# Editing a minibinder against Phlebotomus salivary protein SP02

The target is the 17 kDa salivary protein SP02 from Phlebotomus.

Target sequence: MKQLPVILLASVFLIAKCRSEKPEYKCRRDFKTEDKNCFLSCTFKNCHFIDNKFRIERKNIENYKKFITDYKTLKPNVSEKDLEKHLLDCWDKFQKSPEASTRPEKCEKVNNFERCVIDKNIFDYPIYFNALKKINYITKV

Starting binder sequence: MTKEEQKEFDKRFKKIVKAFKKISSKDMTPEEIEDELPWLFMFWWGPFLLGKKLTPEELVKEYRKLN

Backbone model:
Amino acid sequence: MKQLPVILLASVFLIAKCRSEKPEYKCRRDFKTEDKNCFLSCTFKNCHFIDNKFRIERKNIENYKKFITDYKTLKPNVSEKDLEKHLLDCWDKFQKSPEASTRPEKCEKVNNFERCVIDKNIFDYPIYFNALKKINYITKV
Amino acid sequence: MTKEEQKEFDKRFKKIVKAFKKISSKDMTPEEIEDELPWLFMFWWGPFLLGKKLTPEELVKEYRKLN
């Protein structure tokens, strides 16, 4: 009998701790106090599609490609090879774009990267958007 | 984006938020509406939907279909 109350208390504590660390809550708080143009960067940092210094490295591209494929965001006739080529093209444009020194400029570079990716008609955009929203709900900070 | 483009972008988003609040006030609490604003902002970034040149009301209706 004593074990049942302890188990229940431990479960409640774990649930409360998980709620306080939800990554999308942090981004919503920052949306109210920061430039709304940086909300995408916050969500991309949570998903490891960019690093904490707003850089995109190969690991970040691999994480983003994995997200796109795992959540089945592509139109039916789009191959993974076509996706990879497109992601590398957008990544190259990101690397070649003017150096950003301020946070708003860094956020705008990330916005331009994502716009490049979704501007090609290879995605089912409603599926892509819902997948991005979903992964931010379940991704730990 | 240029400063002029950013100002026009911000003006358009204010109209989208106004339409979202008007349409959604019937079935969403103010807190629920506030929680959706960052995601609504990201939704209208989609070049497919922006390329269609939707009105604020039409864009909100498309967003509401996802929920």

All structures and effects on binding described here are computed predictions, and none has been tested by experiment.

## W45R

W45R, in the binder's second helix, is predicted to be very helpful. The tryptophan lies against target R115, whereas the arginine only grazes it. Elsewhere, binder F48 comes to rest on target Y125, and binder L66 gains a backbone hydrogen bond with target N130.

The arginine makes no strong contact of its own, so the benefit may be indirect: replacing a rigid ring with a flexible, polar side chain could let the rest of the binder settle more closely. This design becomes the template, the best so far and the base for further edits.

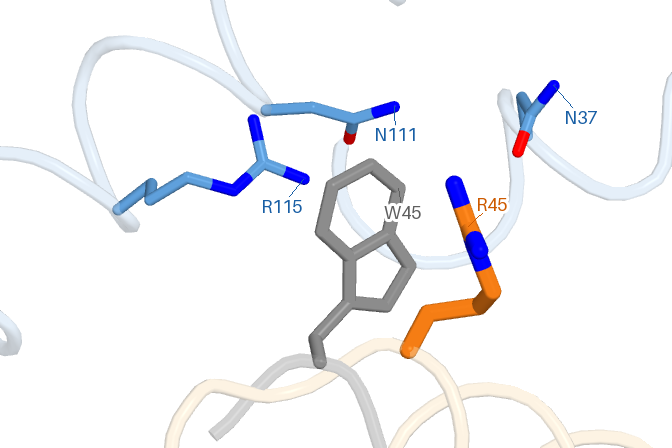
W45R beside target N37, N111 and R115, with the old side chain in gray, the new one in orange and target residues in blue. Here and below, any dashes link polar atoms that lie close in one sampled model; only those that persist from model to model count as bonds in the text.

## K14E

K14E, in the first helix, is predicted to be harmless, leaving the design about level with the template. Neither lysine nor glutamate makes a lasting contact with the target, which probably explains why reversing the charge matters so little. The edit is not kept.

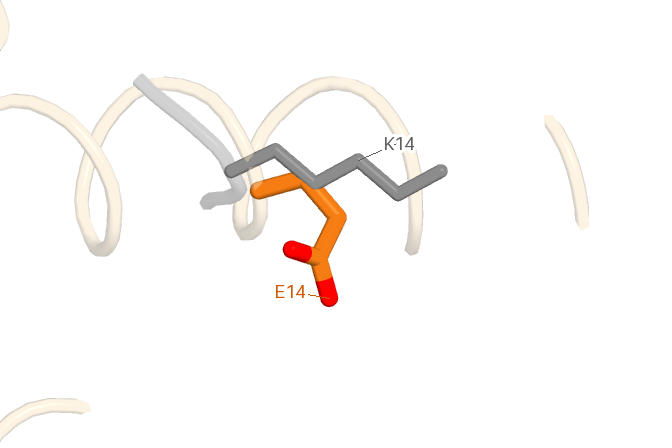
K14E, with no target residue near enough to be drawn.

## L37E + P38V

The second-helix pair L37E + P38V is predicted to be harmful. Binder L37 brushes target F31, and the glutamate loses that contact. The valine meets the same target residues as the proline: R28, F31 and F39.

Around them, binder E34 gains a salt bridge to target K32 and binder W39 reaches target E24. However, binder F13, W39 and F41 lose their packing against target K36, T43 and N37, respectively. The helix may sit less snugly, though either edit could be responsible. The template stays.

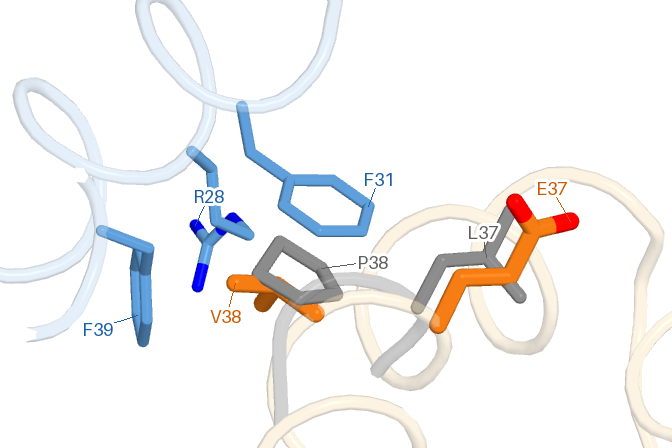
L37E + P38V with target R28, F31 and F39.

## E36I + L66Q

E36I + L66Q is predicted to be very harmful. In the template, binder E36 forms a salt bridge with target K133, while L66, in the third helix, covers target P126 and F129 and has a backbone hydrogen bond with target N130.

The edited binder cannot be placed reliably, so its contacts are unknown. Isoleucine cannot pair with a lysine's charge, and glutamine is a more polar partner for two nonpolar rings. Either could contribute, and both are dropped.

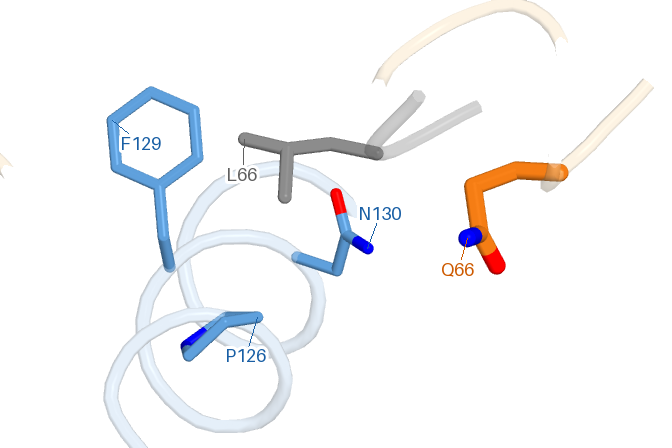
L66Q near target P126, F129 and N130, with the variant overlaid on the earlier design's pose.

## E36K + P38A + F41N

The prediction for E36K + P38A + F41N is also very harmful, again with no trustworthy binding arrangement. A lysine at binder position 36 could repel target K133. Alanine offers less surface than proline to target R28, F31 and F39, and asparagine replaces a ring that lies against target F31, K36 and N37.

This design and the previous one both give up the E36 salt bridge. That suggests it matters, but the accompanying edits prevent a firm conclusion. The template is unchanged.

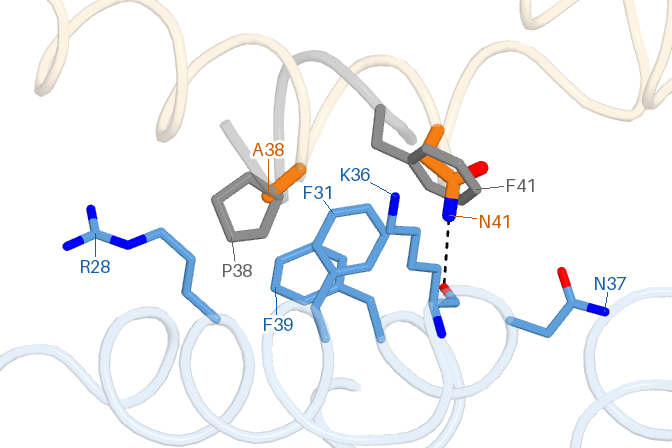
P38A and F41N with target R28, F31, K36, N37 and F39.

## W39F

On its own, W39F is predicted to be very harmful. The binder's tryptophan, in the second helix, spans target F39, T43, F129, L132, K133 and N136. Phenylalanine retains only target F39, F129 and K133. Binder M42 picks up target L132, but binder P38 loses target R28 and binder P47 loses target Y125.

An aromatic ring alone is evidently not enough. Tryptophan's larger double ring probably fills a space between target helices that phenylalanine cannot. W39 stays.

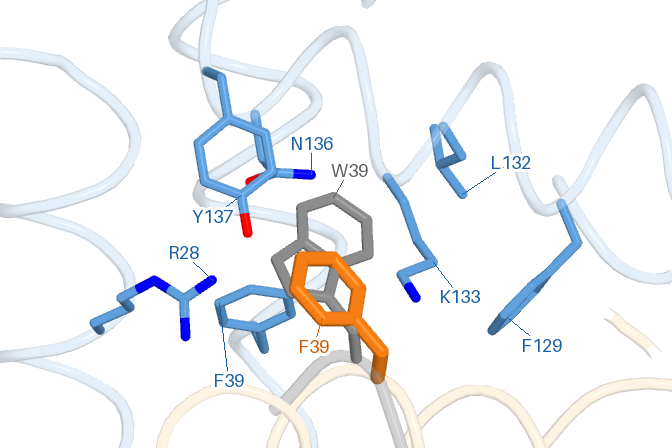
W39F among target R28, F39, F129, L132, K133, N136 and Y137.

## L37I + F41M + M42L

Together, L37I + F41M + M42L are predicted to be harmless. Isoleucine makes fuller contact with target F31 than leucine does. Methionine at 41 keeps target F31 and K36 but gives up N37. Leucine at 42 still rests on target F39 and L40 and adds a backbone hydrogen bond with target Y125.

Binder W39 gains target E24, while binder F13 loses target F31 and K36. This stretch of the second helix seems to tolerate nonpolar replacements of broadly similar size. With no clear gain, the template stays.

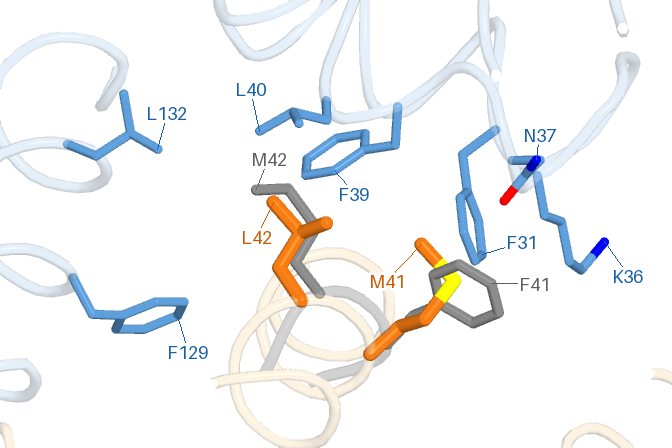
F41M and M42L with target F31, K36, N37, F39, L40, F129 and L132.

## R45D + N67W

R45D + N67W is predicted to be very harmful. The aspartate only skims target N37 and R115, and the tryptophan at the binder's C-terminus has the same marginal contact with target K133 as the asparagine. Binder F48 gains target I118, Y128 and F129, while binder F41 loses target N37 and binder F43 loses target Y125.

These shifts do not readily explain so large a penalty. Arginine's length or positive charge may matter at 45, but N67W could also be the cause. Neither edit is kept.

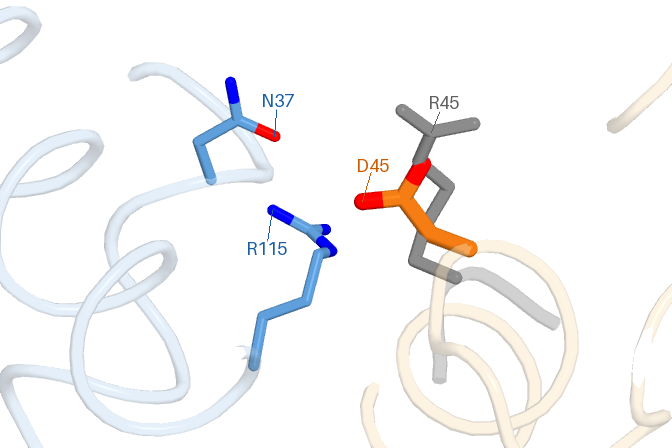
R45D beside target N37 and R115.

## E34D + L66V

E34D + L66V is predicted to be harmless. In the second helix, the shorter aspartate loses a faint contact with target K32. Valine at 66 no longer reaches target F129 but keeps target P126 and the backbone hydrogen bond with target N130. Both lost contacts appear dispensable here. The template remains as it is.

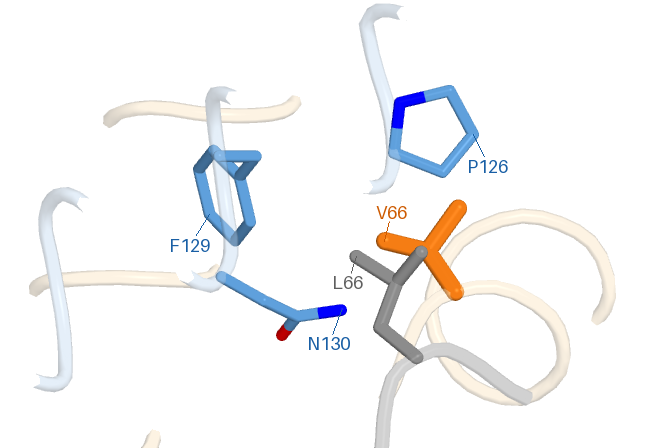
L66V with target P126, F129 and N130.

## F48H + L66R

For F48H + L66R, the predicted effect is harmful. Binder F48, in the second helix, lies on target Y125, and the more polar histidine loses that contact. Arginine at 66 keeps target P126 and the backbone bond with N130 but loses F129. Binder R45 gains a hydrogen bond to target N37.

Valine at 66 loses the same contact without an evident cost, which casts suspicion on F48H. Still, arginine also brings a charge near target K133, so it may share the blame. Both edits are discarded.

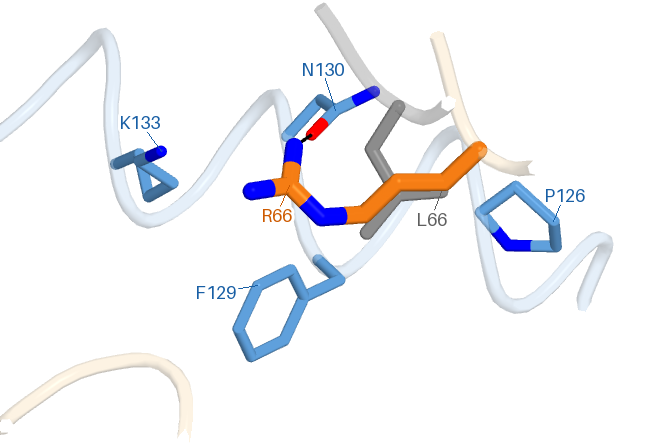
L66R with target P126, F129, N130 and K133.

## D35Q + G46N + Y63I

D35Q + G46N + Y63I is predicted to be very harmful and yields no dependable model of the complex. In the template's second helix, D35 forms a salt bridge with target R28, and G46 sits just within reach of target Y125. In its third, Y63 rests on target F129 and hydrogen-bonds to target K133.

Glutamine removes the charge, asparagine adds bulk where there may be little room, and isoleucine has neither ring nor hydroxyl. Their effects cannot be separated, and none is kept.

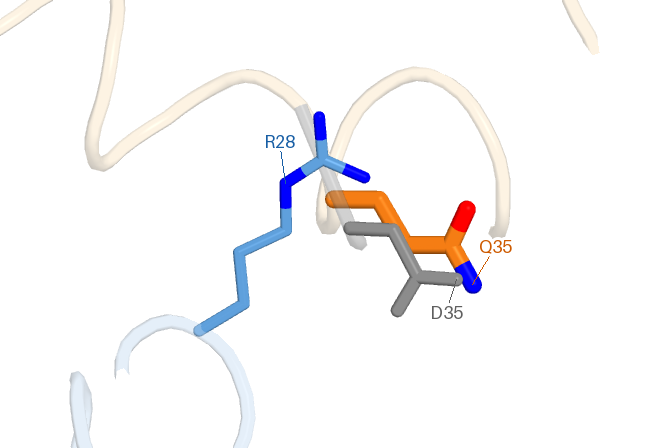
D35Q beside target R28.

## P47M + E62F

P47M + E62F is predicted to be helpful. Methionine, in the second helix, keeps the proline's contact with target Y125 but not I118. In the third helix, E62 has no stable partner, whereas phenylalanine lies against target P126, a favorable pairing of nonpolar rings.

Binder R45 now forms a salt bridge with target E114 and a hydrogen bond to the backbone of target N111, and binder L49 meets target R115. Binder F13 loses target F31 and K36, and binder F41 loses target N37. The gain could come from the new ring, from a helix relaxed by removing proline, or from both. This design becomes the template.

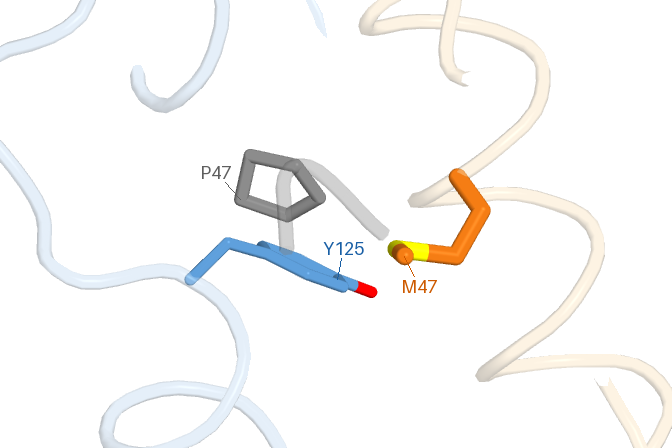
P47M beside target Y125, with the old binder overlaid on the new pose.

## K14E

On the new template, K14E is again predicted to be harmless. Position 14 still has no persistent target contact. Binder M42 gains target F129 and binder N67 loses its packing on target K133, with little net effect. The lysine stays.

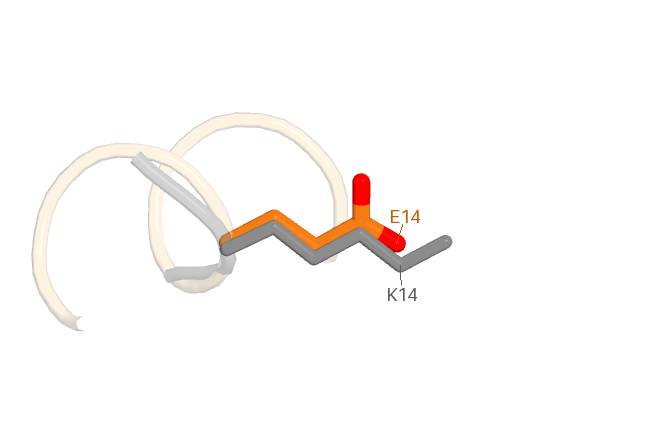
K14E, without any target residue close enough to show.

## W39F + F41T

The combination W39F + F41T is predicted to be very harmful. Phenylalanine at 39 keeps target F39, K133 and N136 and reaches Y25 and Y137, but loses T43, F129 and L132. The small threonine at 41 loses target K36 and hardly reaches F31.

Binder L37 gains target F31, but binder P38 loses target R28, and binder F43 and M47 both lose target Y125. W39F alone carries a large penalty on the earlier template, so the threonine's share is uncertain. Neither edit is adopted.

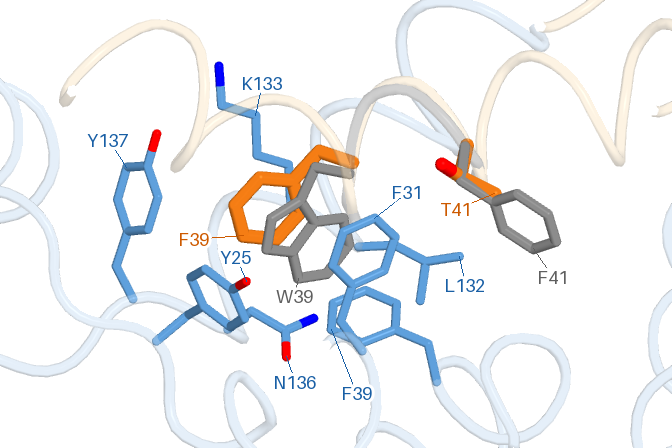
W39F + F41T with target Y25, F31, F39, L132, K133, N136 and Y137.

## G51K

G51K is predicted to be harmless. It lies in the loop after the second helix, where neither glycine nor lysine engages the target consistently, so the added charge seems to find no partner. The template keeps its glycine.

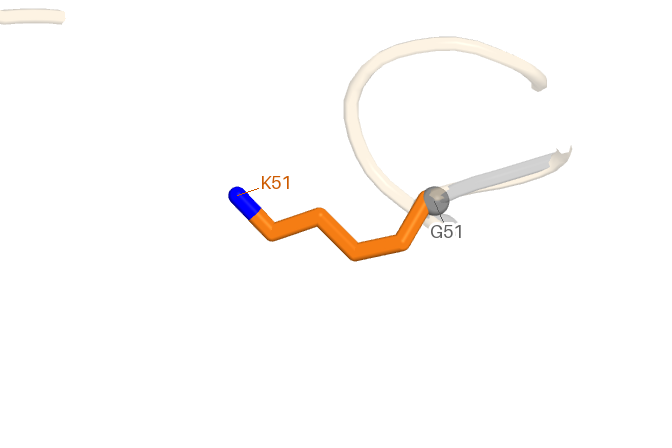
G51K, with no target residue within drawing distance.

## F41M + M42L + F43L

F41M + M42L + F43L is predicted to be helpful. Methionine at 41 preserves the contacts with target F31 and K36, and leucine at 42 those with target F39 and L40. Leucine at 43 keeps target F129 but loses Y125, and binder L66 loses target P126.

No new contact accounts for the gain, although these side chains may fit the same surface more comfortably. F41M and M42L also appear in the harmless design with L37I, but the template differs there, so F43L cannot take sole credit. All three edits enter the template.

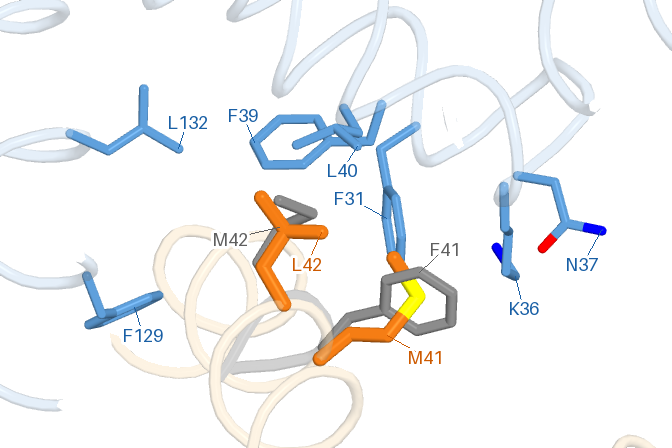
F41M and M42L among target F31, K36, N37, F39, L40, F129 and L132.

## W39F + L49N + F62A

W39F + L49N + F62A is predicted to be very harmful. Phenylalanine at 39 gains target Y25 but loses T43, F129 and L132, along with the tryptophan's hydrogen bond to target E24. Asparagine at 49 still meets target R115, while alanine at 62 no longer reaches target P126.

Binder Q6 gains a hydrogen bond to target N37, and binder F13 and L37 gain target F31. Against that, binder D35 loses a salt bridge to target K32, P38 loses target R28, and R45 loses its bond to target N111. The result fits the other W39F designs, though the two accompanying edits may add to it. The template stays.

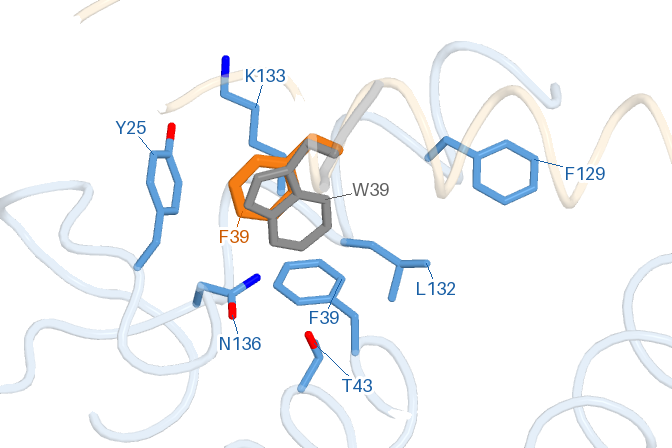
W39F with target Y25, F39, T43, F129, L132, K133 and N136.

## The final design

The best design carries F41M + M42L + F43L + W45R + P47M + E62F. It is predicted to be far better than the start, and its interface is modeled with confidence.

Final binder sequence: MTKEEQKEFDKRFKKIVKAFKKISSKDMTPEEIEDELPWLMLLWRGMFLLGKKLTPEELVKFYRKLN

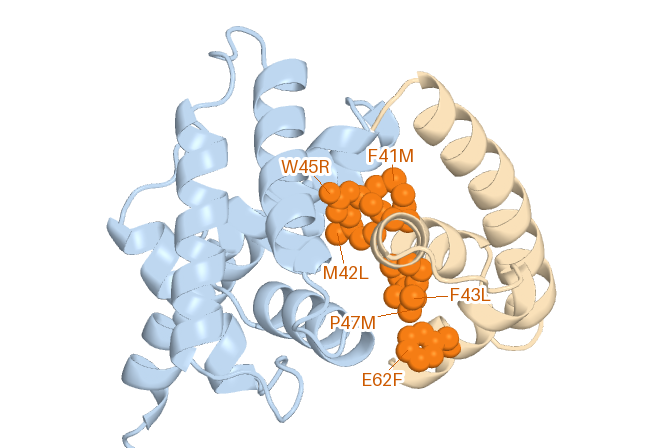
The final complex, with the target in pale blue, the binder in pale orange and side chains that differ from the start as orange spheres.

## What this target wants from a binder

The predictions favor a largely nonpolar second helix anchored by tryptophan at binder position 39, spanning target F39, T43, F129, L132, K133 and N136. Beside it, binder P38, M41, L42 and L43 cover target F31, F39, L40 and F129. Nonpolar residues at binder 47 and 50 meet target Y125, while third-helix F62 and Y63 rest on target P126 and F129.

Around this core, the models favor complementary charges: arginine at binder 45 for target E114, and acids at binder 35 and 36 for target R28 or K32 and for K133. The evidence for the acids comes only from combined edits. Binder positions 14 and 51 appear tolerant.

The clearest thing to avoid is shrinking W39 to phenylalanine. With less certainty, the predictions also argue against tryptophan or aspartate at binder 45, removing the acids at 35 and 36, and placing polar side chains at 37, 41 or 48.